Q: The target is a GFA family protein from Alphaproteobacteria: MDLCGSYTGGCLCGAVRFRAIGEPVSVGWCHCSSCRKHTGAPASCFADYNRDNVEYTKGRPAYFQSSPGVMRGFCAVCGSTLTFEEAAATGMLFLHLGSFDDPSSFEPVTSSHAGERLPWMPA

The starting design is a 74-residue minibinder: QSLQEMVQEESRRIRKAIQAYFNGMMREAKEKGDKEAQKMVKQMYREFMQMHFGMAREAYYMAMEMDEMMEQQQ

Predicted structure:
């Protein structure tokens, strides 16, 4: 009955797939060094979801605990980075924007860790 | 049960209530074919959830500090 729409995504190889139901809580950039190290990209971008609205439709991520209370999800088969979650943001699941099949509808409006932003990043 | 766990448990209850409330509002807006109301419901949902997660984060850090203090006084 309640049709909020949904967005699909997954890893590069297709071993992990997800469906995010409805609107994200927010969409934003993160410039922290840990996100850079985990992804190999100069910045990360997330669609932030109430985790109760995200389901895995195939497989599940493997997880790396990068610090106390912080779990970073990735595909064990192909290495794609997929998720971020932390105990202080309990119940929120941060989905890497590049993992969505069609991320064009998500416009980032926030930036976190702006003080760690690389100086040559585009404006 | 630690204060950290109590905060997380209460946050889950609040998230469920917020979600159920806005799902109901969205269902009503769609049944009426009211596109403007649908946009408003989406915006309000984001604002309420962002406010909730901001408060929950603050409460979690306070609980963590208090749990640590109580363990040190054993």
């Amino acid at each position: 009955m309640d049709l909020c729409g949904s967005y699909t995504g997954g890893c590069l190889c297709g071993a992990v797939r997800f469906r995010a139901i409805g609107e994200p809580v927010s969409v934003g950039w993160c410039h922290c060094s840990s996100c850079r190290k985990h992804t190999g990209a100069p910045a990360s971008c997330f669609a932030d979801y109430n985790r109760d609205n995200v389901e895995y439709t195939k497989g599940r991520p493997a997880y790396f605990q990068s610090s106390p209370g912080v779990m970073r999800g990735f595909c064990a088969v192909c290495g794609s980075t997929l998720t971020f979650e932390e105990a202080a943001a309990t119940g929120m699941l941060f989905l890497h924007l590049g993992s969505f099949d069609d991320p064009s509808s998500f416009e980032p409006v926030t930036s976190s860790h702006a003080g760690e932003r690389l100086p040559w990043m585009p404006a | 049960q630690s204060l950290q766990e109590m905060v997380q448990e209460e946050s889950r209850r609040i998230r469920k209530a917020i979600q159920a409330y806005f799902n109901g509002m969205m269902r009503e807006a769609k049944e009426k074919g009211d596109k403007e109301a649908q946009k408003m419901v989406k915006q309000m949902y984001r604002e309420f959830m962002q406010m909730h997660f901001g408060m929950a984060r603050e409460a979690y850090y306070m609980a963590m500090e208090m749990d640590e203090m109580m363990e040190q006084q054993q």

How does it sit?

A: All structures and binding effects here are computed, not measured. Two binder helices lie across the target's strands and loops. On helix 1, Arg15 and Gln19 reach a polar patch of target Asn50, Asp52 and Asn53. Helix 2 runs from target Glu23, past Val25 and Met92, to the target loop around Ala88.

Q: On helix 2, Lys42 forms a salt bridge with target Glu23, and Met49 rests against target Val25 and Asn50. Would you expect K42Y/M49Y to loosen the hold?

A: Yes, the predicted hold loosens. Tyr42 touches target Met1 and Glu23 and hydrogen-bonds to the target's Pro24 backbone, while Tyr49 adds a bond to target Asn50. These may not repay the lost charge pair. The start remains the working design.

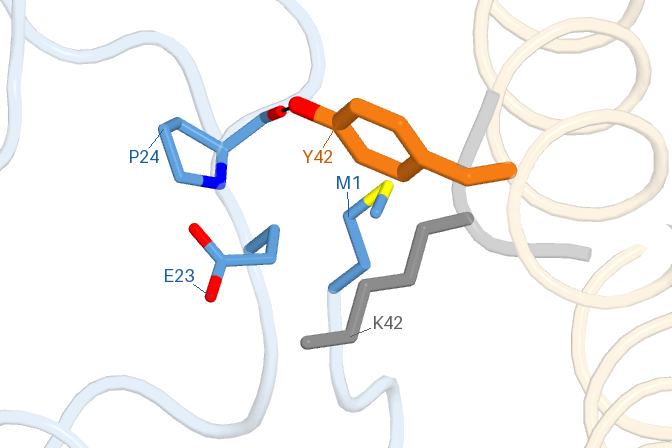
K42Y near target Met1, Glu23 and Pro24, with the old side chain gray, the new one orange and target residues blue. Throughout, dashed lines are the polar contacts of just the one model drawn; the text counts only contacts that most of the models share.

Q: Arg46 pairs with target Glu23, and Gln50 hydrogen-bonds to the target's Val25 backbone. Would R46Q/Q50F be expected to raise or lower binding?

A: Lower it, most likely, and by a lot. The variant cannot be placed reliably, perhaps because helix 2 gives up both polar anchors.

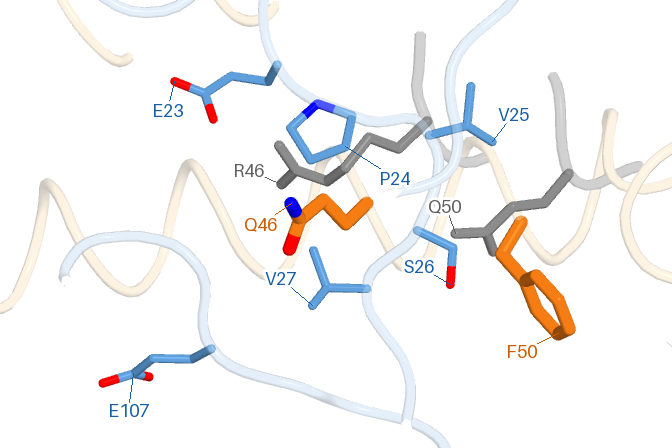
R46Q/Q50F near target Glu23, Pro24, Val25 and Ser26.

Q: Gln8 in helix 1 touches target Thr90. Arg57 in helix 2 pairs with target Glu86 and lies against target Ala88. What's the binding outcome of Q8L/R57M?

A: No meaningful shift is predicted, so neither is kept. Leu8 and Met57 preserve the packing, but the salt bridge goes. It may be dispensable, or offset by new contacts such as Ala56 against target Thr90.

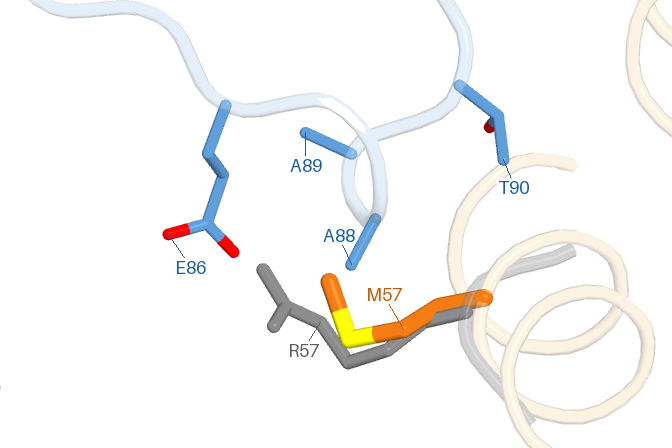
R57M near target Glu86 and Ala88.

Q: Lys16 grazes target Asp52, and Arg46 pairs with target Glu23. Weaker or stronger with K16E/R46H?

A: Weaker, as modelled. Glu16 brings a negative charge close to target Asp52. His46 trades the salt bridge for a bond to the target's Val25 backbone, which Gln50 loses. Both mutations plausibly suit these acidic sites less well.

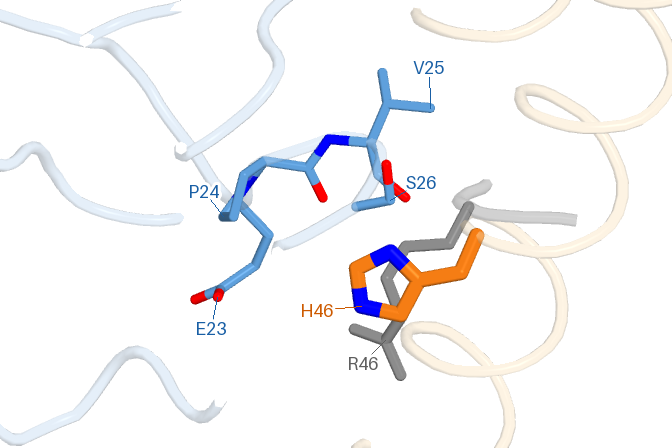
R46H near target Glu23 and Val25.

Q: Lys30 in helix 1 bonds to the target's Leu3 backbone, and Tyr60 in helix 2 covers target Ala87 and Ala88. Could K30V/Y60R cost some grip?

A: Yes, the predicted grip loosens greatly, with no dependable placement. Valine's side chain cannot make that hydrogen bond, and arginine may cover the alanines less well than a ring.

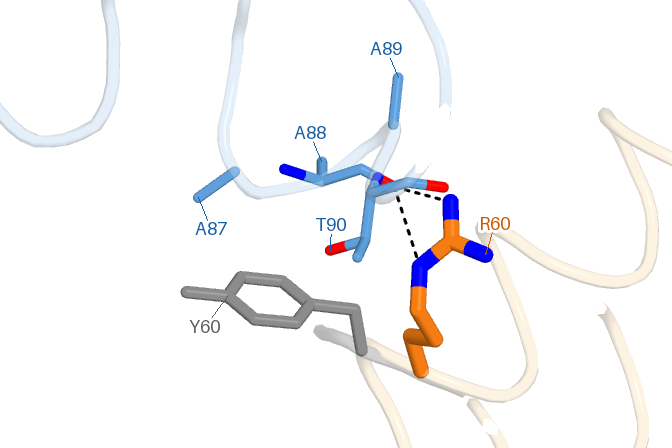
Y60R near target Ala87 and Ala88.

Q: Arg27 touches target Met1, Gln50 bonds to the target's Val25 backbone, and Phe53 nestles among target Val25, Gly91 and Met92. Would you expect R27Q/Q50L/F53M to loosen the hold?

A: Yes, it loosens in the prediction. Gln27 meets target Leu3, Leu50 touches target Val25 without the bond, and Met53 retains only target Met92. The missing bond and reduced packing may both contribute.

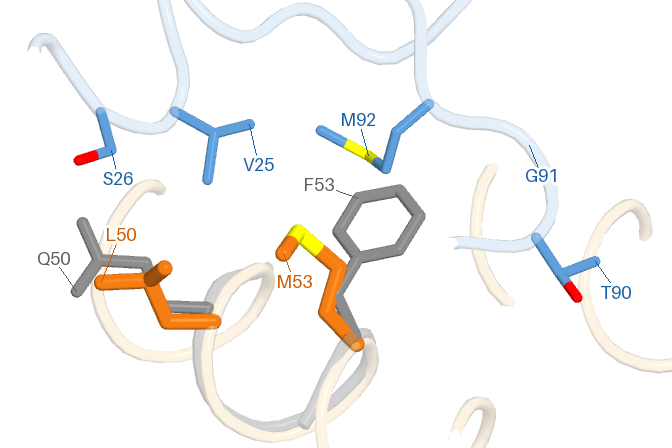
Q50L/F53M near target Val25, Gly91 and Met92.

Q: Ser11 brushes target Thr90, Asn23 touches target Asp2, and Phe53 spans target Val25, Gly91 and Met92. Would S11N/N23Y/F53L be expected to raise or lower binding?

A: Lower it, most likely. Asn11 has no lasting contact, Tyr23 meets target Met1, and Leu53 reaches only target Met92. Arg15 also loses its salt bridge to target Asp52. Leucine may be too small to span the patch, though its effect isn't isolated.

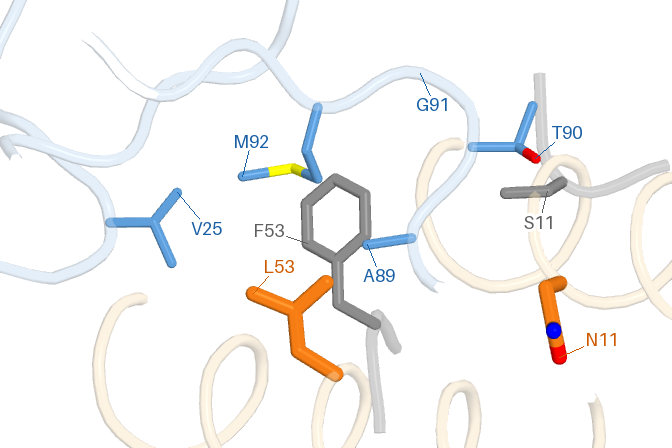
S11N/F53L near target Val25, Thr90 and Met92.

Q: Ala17 in helix 1 and Glu65 and Glu71 in helix 2 have no consistent target partners. What's the binding outcome of A17M/E65D/E71A?

A: No meaningful computed shift. The replacements also stay off the target, which probably explains it. The working design is still the start.

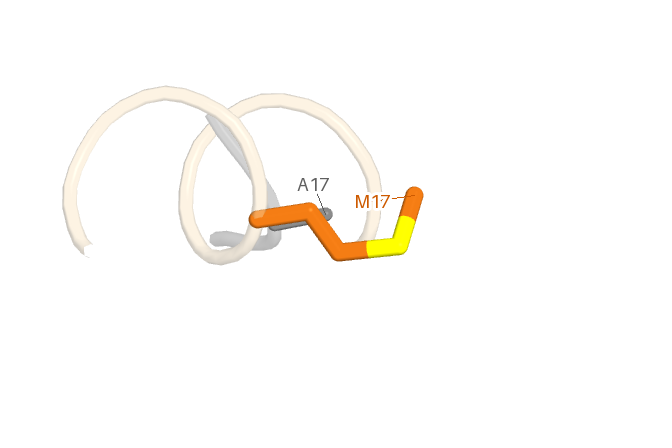
A17M, with no target residue near enough to draw.

Q: Arg27 touches target Met1, Met49 lies against target Val25 and Asn50, and Phe53 covers the patch around target Gly91. Weaker or stronger with R27G/M49Q/F53I?

A: Much weaker, by prediction. Gly27 leaves the target, Gln49 loses target Asn50, and Ile53 loses target Gly91. Arg15's salt bridge and Gln50's backbone bond also go. Altered central packing may unsettle the polar contacts, and glycine may destabilize helix 1.

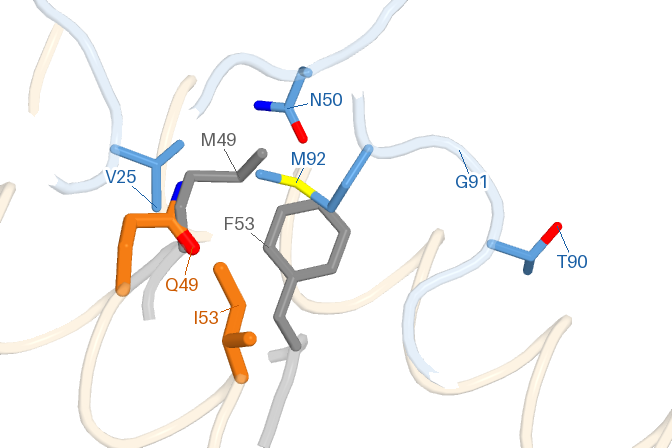
M49Q/F53I near target Val25, Asn50 and Met92.

Q: Lys30 bonds to the target's Leu3 backbone, while Tyr60 and Tyr61 both lean on target Ala88. Could K30R/Y60R/Y61H cost some grip?

A: Yes, a great deal of the modelled grip. No trustworthy arrangement emerges. As in the earlier Y60R variant, losing aromatic cover over the loop is a possible cause.

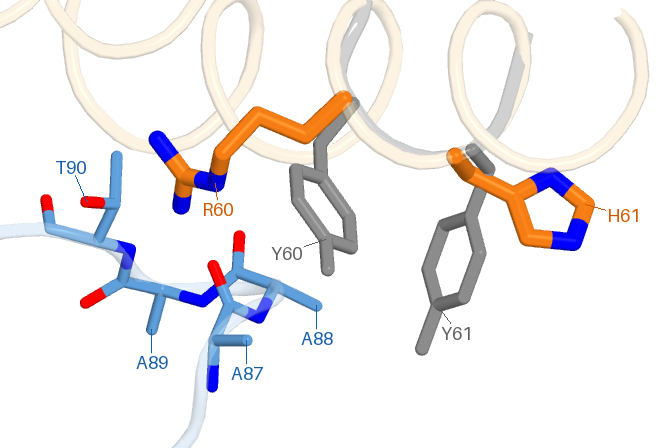
Y60R/Y61H laid onto the working design's pose, near target Ala87 and Ala88.

Q: In helix 1, Gln8 rests on target Thr90, Gly24 has no regular partner, and Met26 grazes target Asp2. Would you expect Q8E/G24E/M26A to loosen the hold?

A: No, the predicted hold tightens, and this becomes the working design. Glu8 only brushes target Ala87 and Thr90, while Glu24 and Ala26 make no lasting contact, so the contacts don't explain the gain. Replacing glycine might steady the helix, but no mutation can be credited alone.

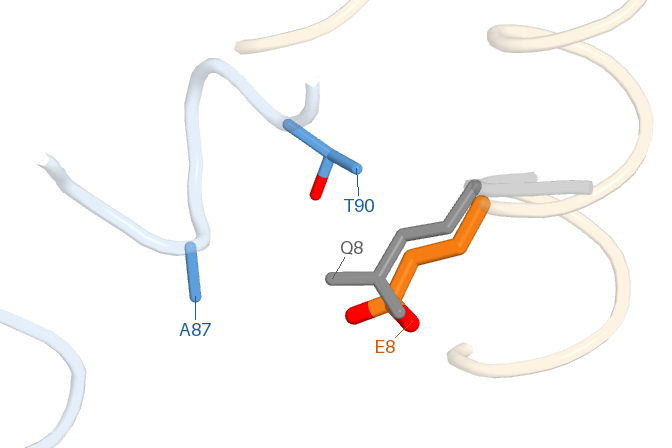
Q8E near target Ala87 and Thr90.

Q: In this working design, Lys16 forms a salt bridge with target Asp52, and Ala56 grazes target Ala88. Would K16R/A56V be expected to raise or lower binding?

A: Raise it, most likely, and both join the working design. Arg16 keeps the bridge, and Val56 lightly touches target Ala88, Ala89 and Thr90. Arginine's broad charged group may engage aspartate better, or valine may fill space beside the loop.

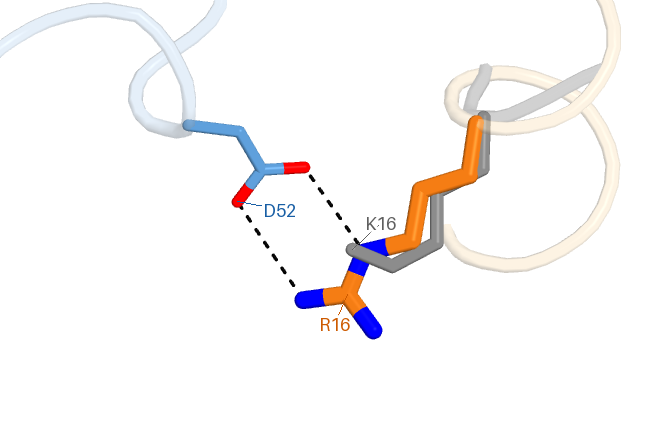
K16R near target Asp52.

Q: Glu8 brushes target Thr90, and Tyr61 leans on target Ala88. Arg15 bonds to target Asn50, pairs with target Asp52 and touches target Gly91. What's the binding outcome of E8D/R15L/Y61M?

A: A large predicted reduction. Asp8 bonds to target Thr90, but Leu15 retains only packing and Met61 disengages. Arg16's salt bridge and Gln19's bond to target Asn53 also vanish, suggesting that Arg15 supports a wider polar network.

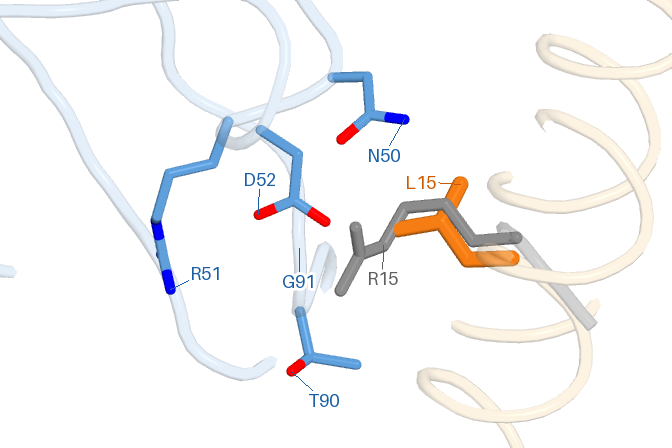
R15L near target Asn50, Asp52 and Gly91.

Q: Again Glu8 skims target Thr90, and Tyr61 meets target Ala88. Weaker or stronger with E8Q/Y61R?

A: Weaker, as computed. Gln8 settles against target Thr90, while Arg61 finds no stable partner. Lost tyrosine packing could explain it, although undoing Q8E may also matter.

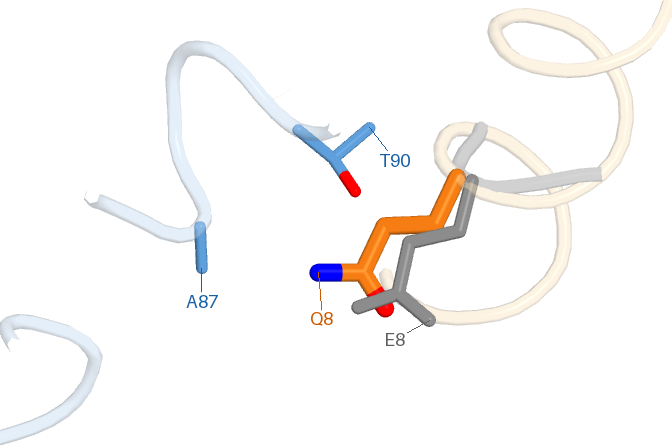
E8Q near target Ala87 and Thr90.

Q: Glu8 and Ser11 both skim target Thr90, and Met49 lies against target Val25 and Asn50. Could E8W/S11K/M49Q cost some grip?

A: Yes, the expected grip loosens sharply, and the placement is too uncertain to read contacts. Larger side chains may crowd the loop, and polar glutamine may suit target Val25 poorly, consistent with the earlier M49Q variant.

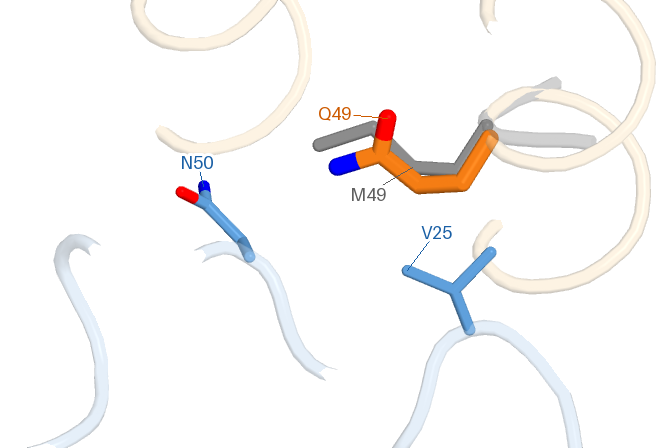
M49Q laid onto the working design's pose, near target Val25 and Asn50.

Q: Phe53 now contacts target Val25, Ala89, Gly91 and Met92, with Val56 skimming the nearby loop. Would you expect F53Y/V56A to loosen the hold?

A: Yes, greatly, in the prediction. Tyr53 keeps most of the packing and bonds to the target's Gly91 backbone, while Ala56 grazes only target Ala88. However, Arg15 loses its bond to target Asn50, and Arg16 its salt bridge. Accommodating the hydroxyl or losing valine's bulk may shift the binder.

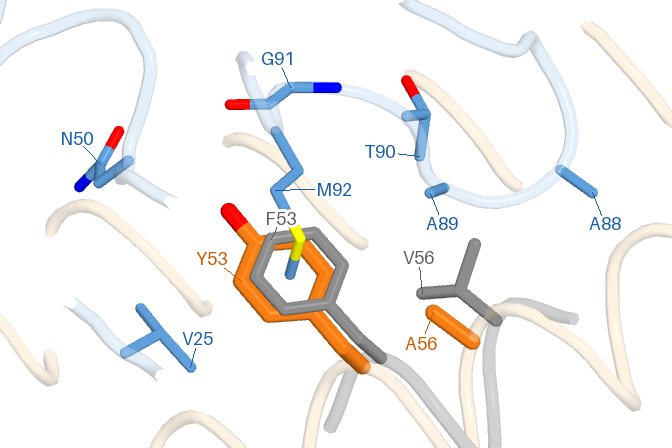
F53Y/V56A near target Val25, Ala88, Gly91 and Met92.

Q: Glu8 and Ser11 brush target Thr90, while Gln50 bonds to the target's Val25 backbone and touches target Ser26. Would E8G/S11M/Q50Y be expected to raise or lower binding?

A: Lower it substantially, most likely. Gly8 and Met11 make no lasting contact, and Tyr50 merely grazes target Val25. The lost backbone bond is a plausible cause, perhaps compounded by glycine in the helix.

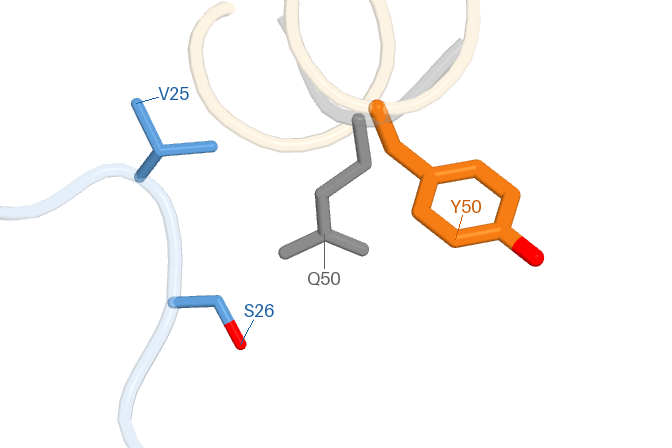
Q50Y near target Val25 and Ser26.

Q: Gln19 bonds to target Asn50 and Asn53, Gln50 to the target's Val25 backbone, and Tyr60 covers target Ala87 and Ala88. What's the binding outcome of Q19K/Q50E/Y60F?

A: A large computed reduction, with no reliable binding geometry. Glutamine both donates and accepts hydrogen bonds, which its charged replacements probably cannot mimic. The role of Tyr60's hydroxyl remains unresolved.

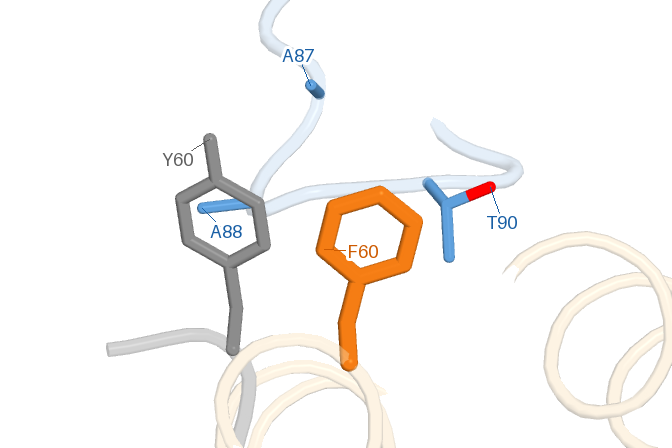
Y60F near target Ala87, Ala88 and Thr90.

Q: Asn23 grazes target Leu3, and Phe53 fills the patch between target Val25 and Met92. Weaker or stronger with N23R/F53Y?

A: Far weaker, by prediction, and no convincing placement appears. Both variants containing F53Y fare badly, which casts suspicion on the hydroxyl without isolating it.

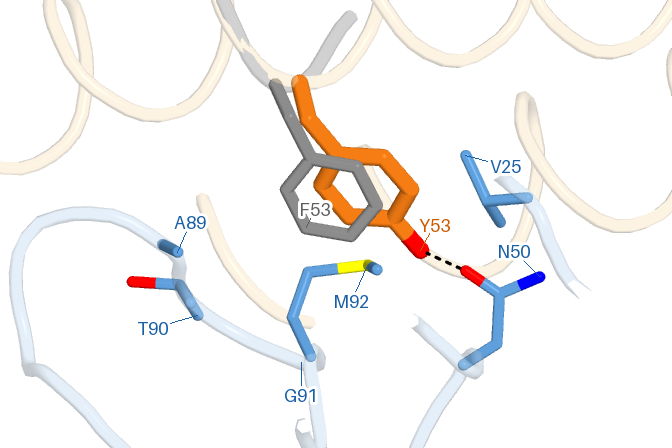
F53Y near target Val25, Gly91 and Met92.

Q: Which design comes out best overall?

A: The one carrying Q8E/K16R/G24E/M26A/A56V, predicted to bind far better than the start: QSLQEMVEEESRRIRRAIQAYFNEMAREAKEKGDKEAQKMVKQMYREFMQMHFGMVREAYYMAMEMDEMMEQQQ

Its interface is modelled with confidence, and includes Ala26 against target Leu3, and Tyr45 against target Leu3 and Glu23.

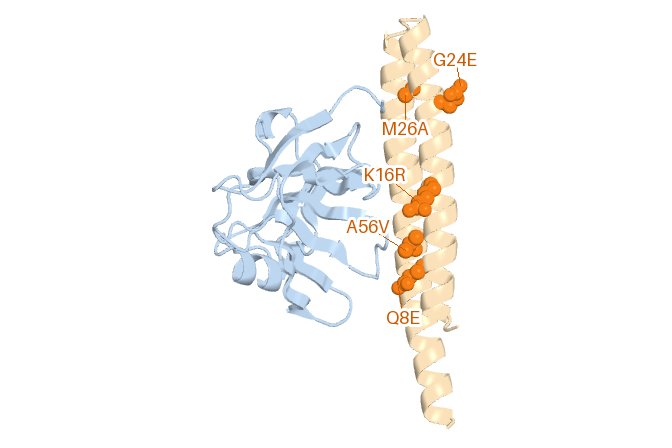
The final complex, with the target pale blue, the binder pale orange and side chains that differ from the start as orange spheres.

Q: What does this target want from a binder?

A: The predictions favor a nonpolar center flanked by polar anchors, although the mutations come in groups, so individual roles are inferred. Met49 and Phe53 cover the patch around target Val25 and Met92, while Tyr60 and Tyr61 lay rings against the target's alanine-rich loop, with Val56 alongside. Positive side chains suit the acidic sites: Arg15 and Arg16 at target Asp52, and Lys42 and Arg46 near target Glu23. Neutral amides suit Gln19's place beside the target asparagines and Gln50's beside the target's Val25 backbone.

The predictions disfavor shrinking or hydroxylating Phe53, replacing Gln50, swapping the loop-facing tyrosines for arginine, or placing negative charge near target Asp52. They favor keeping the existing polar network intact over gaining a new hydrogen bond at its expense.